# Substitutions in a minibinder against a bacterial JAB domain-containing protein

Our target was a bacterial JAB domain-containing protein, with this sequence: MTSPMFPAIDTWILPQAAVAASLEEMAIDGRAGNEGIVLWLGRREGRVAEVTHVVRLRGPLVAKAPDLLTVDSVLFADVADLAFELGVRLVGQVHSHGPFAGVRFSRTDHTYGLRVPSYLSAVAPDYALNPDTQAIDFGFHVFEPSTDAAGCYRLLNTDEVRTRILTPADRVVQVLSVGEDPCEP

Our starting minibinder was this: ERLFRVRRLSLTKERITLLLTDQEGRRFVVEAPAPLPGQNWVYVEVEGEEDLIEVFVDPDSYEA

Predicted structure:
């Protein structure tokens, strides 16, 4: 028997405020006909991850297109530094797809998505332009590492989302921005 | 969960060397097998921990 594996996250707490802030930010790009993205920071305790911060990615190091997002590794490094200073860690993200693309990972999403154990990576429909979108409408994918391969993202089915993605209405989140020029007024 | 600031000191085909700084400012130089292409984590041994520690490593450019 090998040593115990690091425990996988079983449950995510994704407050309604985080979902709303994520949709609001991505809708800015959606109104321009482009995909958008936010990152989720928070804490892991036991097998539970809680989102406490939503990070807006701004500035020239994120490129947004109708069917593609590119985030420079410098932005991820800056987010990791911010998370460390705040006492939290990167736990997940959401990005949007355009109309009729659905909420499953594309081949590009699978190939280039972050490969971090239990990372929660969601896809929001309709360029995030429908303000009534709820967490249940997202395609939630979880990265599952493998002992003899790089691992893969797996889409959670509806029952898994209902039981494993909790969306409390009364929790507050902080909204942050990364990538802006530090000299801006 | 114990958190670290991570800096890559070197990367070869076989090994990655990292400088970890904890929240008390203590620094640890650790090594692990090199991550697979696109892999964004490694497991390292850190003084004072019985279990391996999962550490985020810088990603390549992200495309979604």
């Amino acid at each position: 028997m090998t040593s115990p594996m690091f425990p996988a996250i079983d449950t995510w707490i994704l407050p309604q405020a985080a979902v709303a802030a994520s949709l609001e930010e991505m809708a800015i790009d959606g109104r321009a006909g482009n995909e958008g993205i936010v990152l989720w920071l928070g804490r892991r305790e036991g097998r539970v991850a809680e989102v406490t911060h939503v990070v807006r990615l701004r500035g020239p190091l994120v490129a947004k297109a109708p069917d593609l997002l590119t985030v420079d590794s410098v932005l991820f490094a800056d987010v990791a530094d911010l998370a460390f200073e705040l006492g939290v860690r990167l736990v997940g993200q959401v990005h949007s797809h355009g109309p009729f693309a659905g909420v499953r990972f594309s081949r590009t999403d699978h190939t280039y998505g972050l490969r971090v154990p239990s990372y929660l990576s969601a896809v929001a429909p309709d360029y995030a332009l429908n303000p009534d979108t709820q967490a249940i409408d997202f395609g939630f994918h979880v990265f599952e590492p493998s002992t003899d391969a790089a691992g893969c993202y797996r889409l959670l089915n509806t029952d898994e989302v209902r039981t494993r993605i909790l969306t409390p209405a009364d929790r507050v989140v902080q909204v942050l921005s990364v990538g802006e020029d530090p000299c801006e007024p | 969960e114990r958190l670290f600031r991570v800096r890559r000191l070197s990367l070869t085909k076989e090994r990655i060397t990292l400088l970890l700084t904890d929240q008390e400012g203590r620094r640890f130089v650790v090594e692990a097998p090199a991550p697979l292409p696109g892999q964004n984590w490694v497991y390292v041994e850190v003084e004072g921990e019985e279990d391996l520690i999962e550490v985020f490593v810088d990603p390549d450019s992200y495309e979604a």

All structures and changes in binding were predicted computationally, and none was measured in the lab.

## 1. E1M + F56H

The first variant, E1M + F56H, was predicted to impair binding. Binder E1 had formed salt bridges with target R44 and R89, while binder F56 had rested against the target's nonpolar A80, L90 and V116. The variant could not be placed reliably on the target. Either the lost charge or the more polar ring could have been responsible, and the starting design remained the current lead.

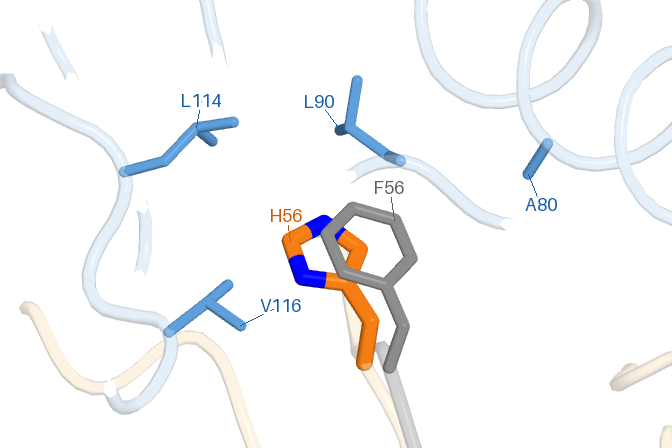
F56H is laid onto the earlier pose, with the old side chain gray, the new one orange, and target A80, L90, L114 and V116 blue. The close-ups each come from a single predicted structure, whose polar contacts are dashed; only those that persist from model to model count as bonds in the text.

## 2. Y43F + L52I + F56M

With Y43F + L52I + F56M, predicted binding was essentially unchanged. The binder shifted: F43 touched target M5 instead of F6, I52 reached M5 and P117 as well as F6, and M56 left the phenylalanine's partners for target F76 and L114. Binder W41 and E54 also lost some contacts. Gains and losses may have balanced, and the variant was not kept.

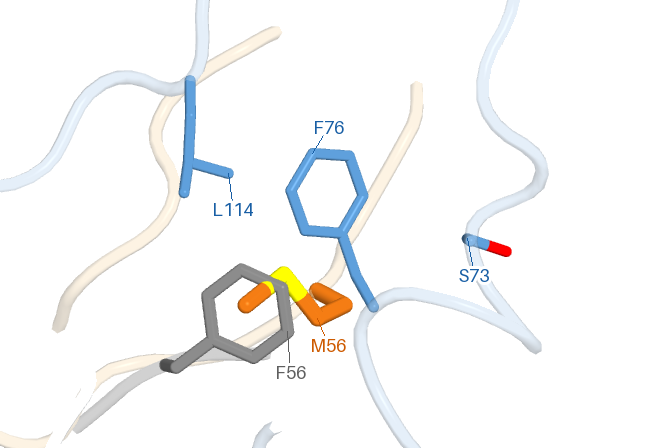
F56M appears with target S73, F76 and L114, the old binder laid onto the new pose.

## 3. S61F + E63V

S61F + E63V was expected to enhance affinity, and it became the current lead. Here the contacts offered little explanation. Binder S61 had grazed target V71 and S73, and F61 only grazed S73. Binder E63 had lain against target L68 and Y112, whereas V63 found no consistent partner. Both new residues generally suit a β-strand, so they may have steadied the binder's last strand.

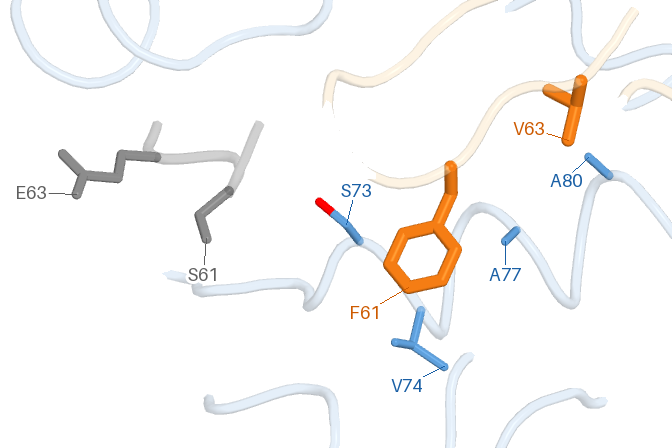
E63V and S61F appear with target S73, V74, A77 and A80, the old binder laid onto the new pose.

## 4. R7Y + W41K

Predicted binding was sharply reduced by R7Y + W41K, and no dependable complex emerged. In the current lead, binder R7 paired with target D81, and binder W41 lay against target R115, P117, F143 and P145. Tyrosine could not supply that salt bridge, and lysine would have replaced a broad ring with a positive charge near an arginine. Either could have been costly.

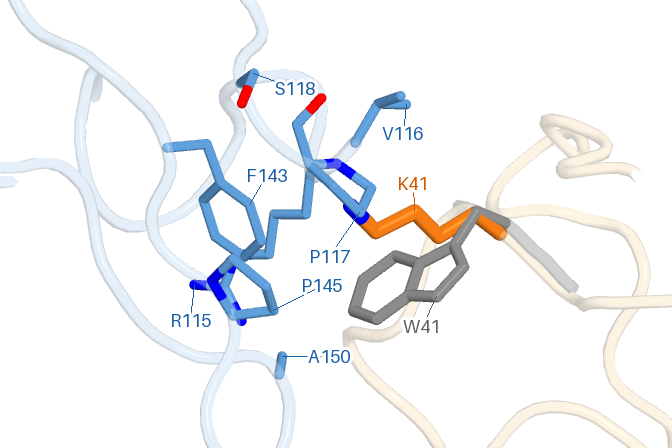
W41K is laid onto the earlier pose beside target R115, P117, F143 and P145.

## 5. D22W + E54W

D22W + E54W was computed to be strongly unfavorable. Binder D22 had only brushed target F84, but binder E54 had contacted target F6 and P117 and formed salt bridges with R44 and R89. The variant's position was uncertain, so we could only infer that the bulky rings fitted poorly or that nothing replaced the lost charge pairing.

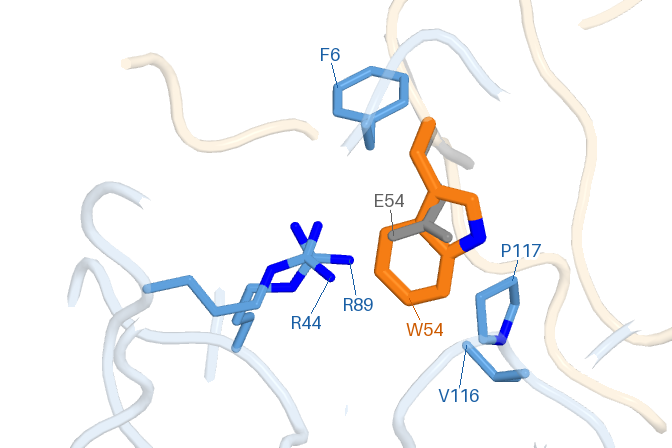
E54W is laid onto the earlier pose among target F6, R44, R89 and P117.

## 6. E1P + G38A

Next came E1P + G38A, which was expected to reduce affinity greatly and gave no trustworthy placement. Proline removed the charge that had linked binder E1 to target R89. Binder G38 had hardly touched target R115, although a loop glycine can matter by allowing backbone angles that alanine disfavors.

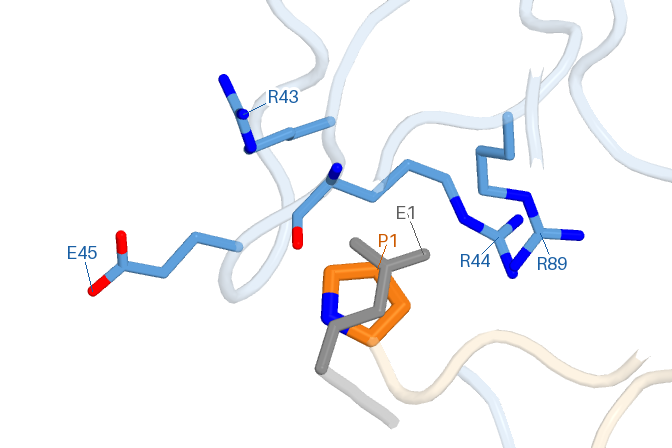
E1P is laid onto the earlier pose near target R43, R44 and R89.

## 7. R5D + V63T

R5D + V63T was predicted to impair binding severely, leaving the binding mode unresolved. Binder R5 had leaned on target F84 and paired with E85, so aspartate may have turned attraction into repulsion. Binder V63 had lacked a regular partner, but an effect of threonine could not be excluded.

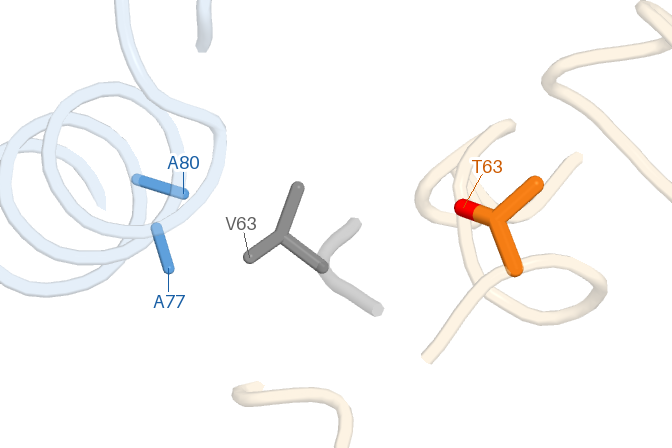
V63T is laid onto the earlier pose with target A77 and A80.

## 8. L52G + E54N

For L52G + E54N, predicted binding was again much reduced, with no reliable arrangement of the two chains. Glycine removed the binder side chain that had touched target M5, and may also have loosened the strand. Asparagine lacked the charge with which binder E54 had engaged target R44 and R89.

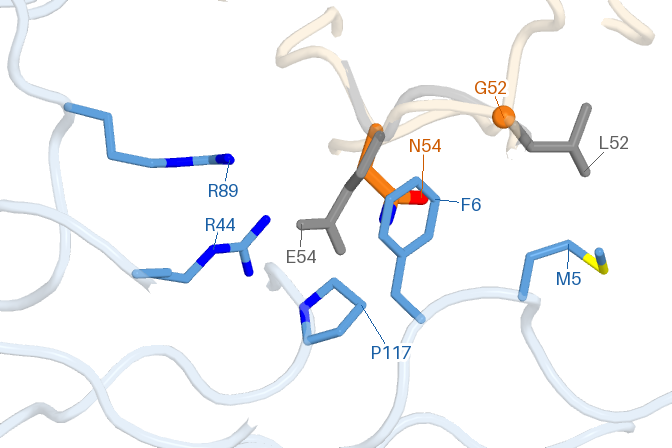
E54N and L52G are laid onto the earlier pose beside target M5, F6, R44, R89 and P117.

## 9. L3K + L52F

A large reduction in affinity was expected from L3K + L52F. Binder L3 had nestled against target F84, G87 and V88, a largely nonpolar patch that probably suited lysine poorly. Binder L52 had touched target M5. Without a credible model of the new complex, we could not tell how phenylalanine fared there.

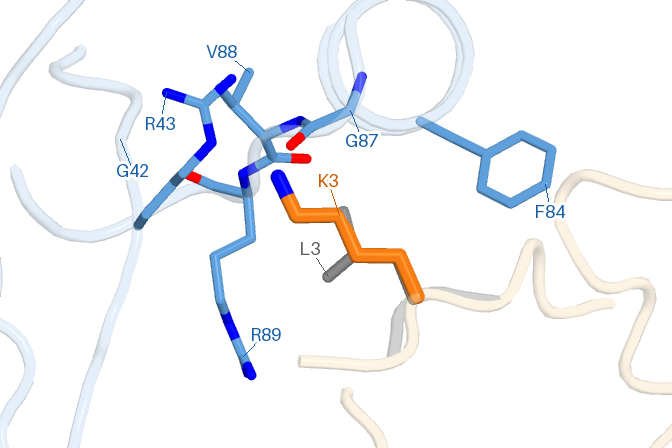
L3K is laid onto the earlier pose against target F84, G87, V88 and R89.

## 10. D22V + I53V + V63A

D22V + I53V + V63A was computed to be highly unfavorable, and the binder found no clear position. The old contacts did not explain this: binder D22 had only skimmed target F84, and binder I53 and V63 had made no persistent contact. An effect on the binder's own fold was one possibility.

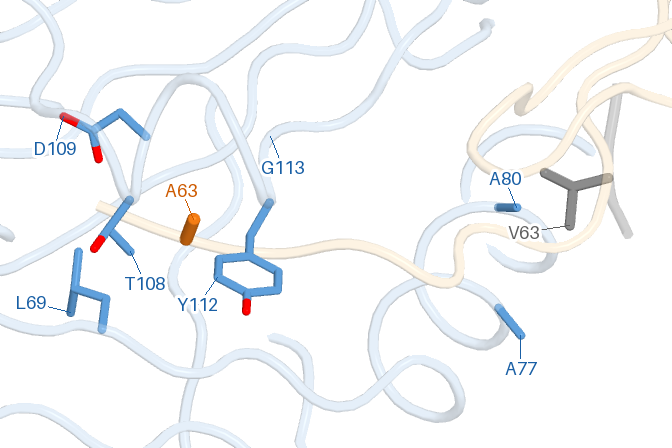
V63A is laid onto the earlier pose with target L69, A77, A80 and Y112.

## 11. Q23L + I53V + V63F

Q23L + I53V + V63F was predicted to impair binding greatly. Binder Q23 had lain against target F84 and hydrogen-bonded to its backbone, a bond that a leucine side chain cannot make. Neither binder I53 nor V63 had held a steady partner. Losing the bond may have mattered, but the new complex was too uncertain to interpret.

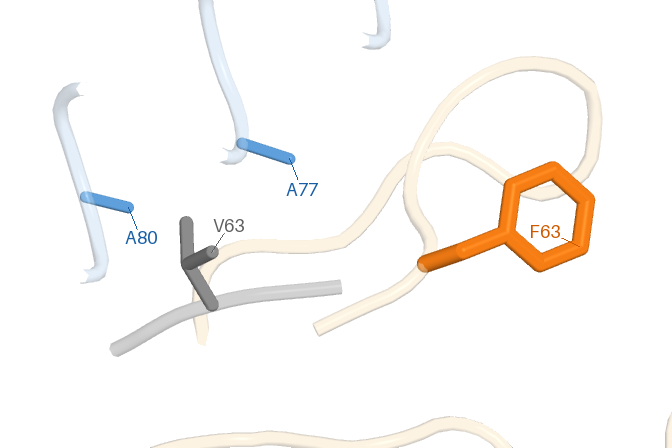
V63F is laid onto the earlier pose near target A77 and A80.

## 12. D22Q + E54D

Predicted binding was reduced with D22Q + E54D. Binder Q22 still only brushed target F84. Binder D54 kept the salt bridges to target R44 and R89, but the shorter side chain gave up F6 and P117. The binder also shifted, and its N40 stopped packing against target R115. This suggested that charge pairing alone was not enough here.

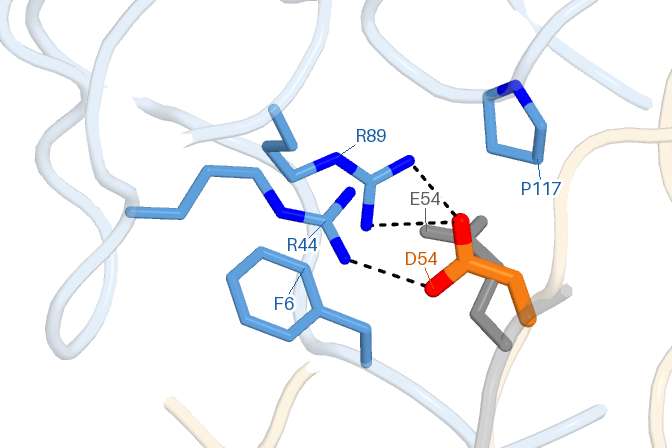
E54D is shown with target F6, R44, R89 and P117.

## 13. Q23P + I53M + F61L

Q23P + I53M + F61L was expected to reduce affinity substantially, and no convincing complex was obtained. Proline would have removed binder Q23's hydrogen bond to target F84 and constrained the loop. Binder I53 had no lasting contact and F61 only grazed target S73, so their shares were unclear.

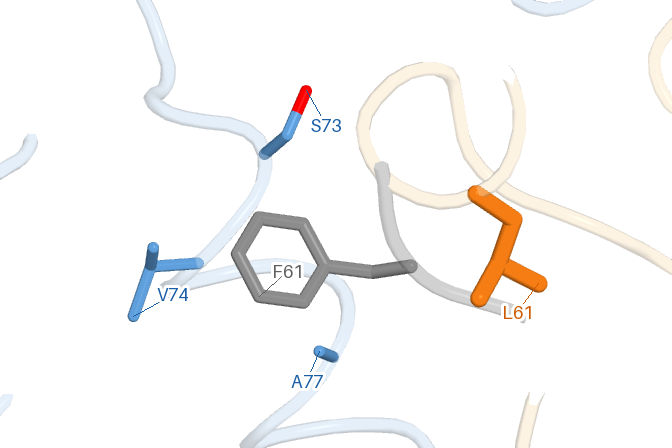
F61L is laid onto the earlier pose beside target S73, V74 and A77.

## 14. L52Y + I53V + E54L

L52Y + I53V + E54L was predicted to improve binding greatly, and it became the current lead. Where binder L52 had touched target M5, Y52 lay against V116 and P117 and hydrogen-bonded to the P117 backbone, while its own backbone bonded to target R89. Binder L54 exchanged glutamate's partners for the target's nonpolar L90 and V116. Binder V53 made no consistent contact.

And what became of target R44 and R89? Binder D51 took over the salt bridges. The strand thus seemed to gain hydrophobic packing and hydrogen bonds while keeping its charge pairing, although no single substitution could be given the credit.

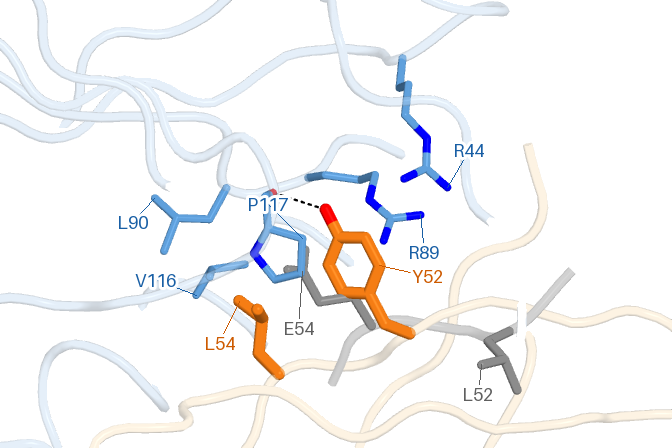
L52Y and E54L appear with target R44, R89, L90, V116 and P117, the old binder laid onto the new pose.

## 15. L36R + Y52N

Against this new lead, L36R + Y52N was computed to be strongly unfavorable. Binder L36 had only skimmed target A149 and A150, and arginine found no stable partner. Binder N52 lost the tyrosine's interactions and merely brushed target M1. The binder moved and its D51 salt bridges disappeared, suggesting that tyrosine had helped hold the strand in place.

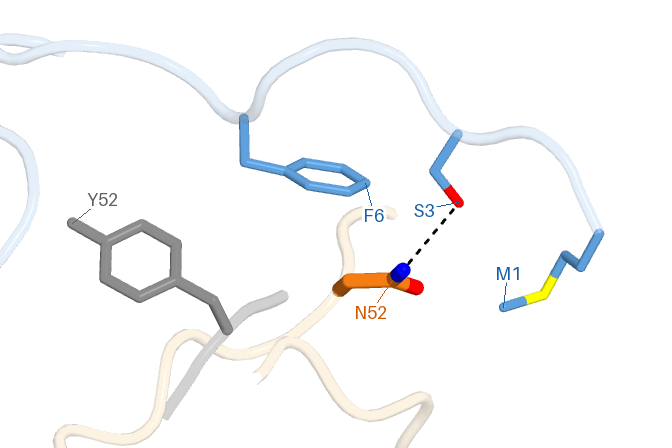
Y52N appears with target M1, S3 and F6, the old binder laid onto the new pose.

## 16. E1Q + R7L

E1Q + R7L was expected to reduce affinity. Binder Q1 retained a hydrogen bond to the target R44 backbone, but its link to R89 went from salt bridge to hydrogen bond. Binder L7 lost the pairing with target D81. Further along, the binder gave up the bridge from D51 to target R44 and the hydrogen bond from Y52 to target P117. Poorer charge complementarity was a plausible cause.

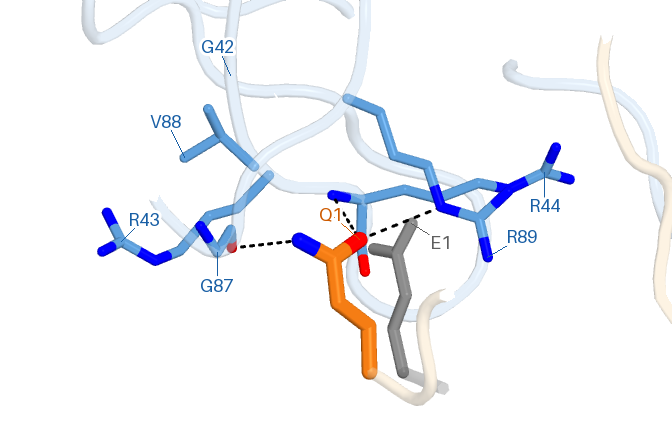
E1Q is shown with target R43, R44 and R89.

## 17. W41Y + Y52L

With W41Y + Y52L, predicted binding was greatly reduced. The smaller ring of binder Y41 kept target V116 and P117 but no longer reached R115, F143 or P145. Binder L52 returned to target M5, the D51 salt bridges vanished, and binder L54 traded target L90 for F6. Both a smaller aromatic surface and a rearranged strand probably contributed.

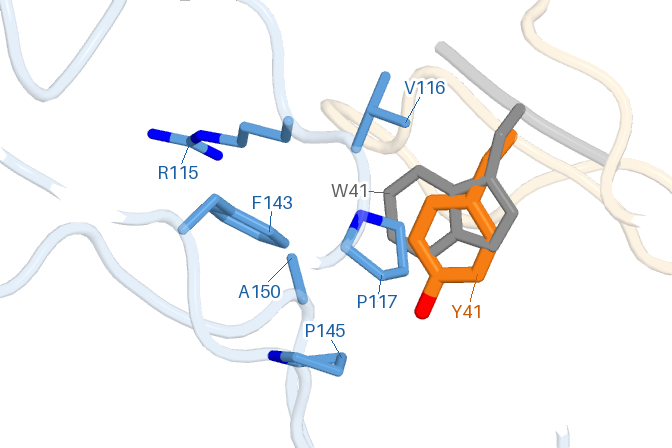
W41Y is shown with target R115, V116, P117, F143 and P145.

## 18. G38S + L54Q

G38S + L54Q was predicted to impair binding severely. Binder S38, like the glycine before it, made only glancing contact. Binder Q54 stayed against target V116 but replaced packing on L90 with a hydrogen bond to its backbone. Among other losses, binder Y52 no longer bonded to target R89. The new polar contact apparently did not compensate, though serine may also have disturbed its loop.

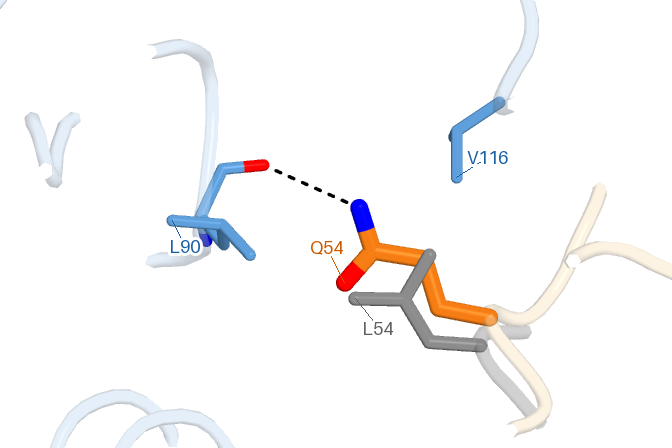
L54Q is shown with target L90 and V116.

## What the predictions favored

The best design overall was variant 14, which carried L52Y + I53V + E54L + S61F + E63V and was predicted to bind far better than the start.

Its sequence was: ERLFRVRRLSLTKERITLLLTDQEGRRFVVEAPAPLPGQNWVYVEVEGEEDYVLVFVDPDFYVA

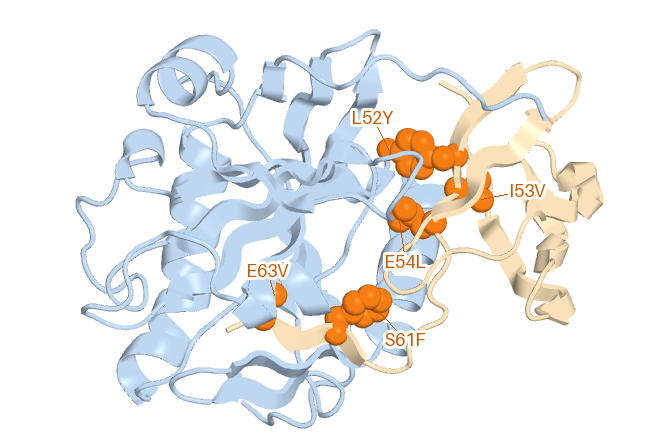
The final complex is shown with the target pale blue, the binder pale orange, and side chains that differ from the start as orange spheres.

So what did this target want from a binder? Every variant combined substitutions, so the lessons for single positions remained inferences. Above all, the predictions favored covering the target surface around V116 and P117. That meant a broad aromatic ring at binder position 41, a tyrosine able to pack and hydrogen-bond at 52, and a leucine reaching target L90 at 54. Nearby, position 56 appeared to suit a hydrophobic residue.

Around this center, they favored complementary charges: binder E1 and D51 facing the target's R44 and R89 patch, and binder R5 and R7 facing target E85 and D81. Beside target F84, they favored a nonpolar L3 and a hydrogen-bonding Q23 on the binder. In the final model, binder F61, Y62 and V63 also paired backbone to backbone with the target, although this tail sat differently in earlier models, making its side-chain needs less certain.

The predictions disfavored variants that shrank binder W41 or Y52, made L3 or L54 polar, replaced G38, or removed the charges at positions 1, 5 and 7. They favored giving up a salt bridge for hydrophobic packing only where another binder residue took that bridge over.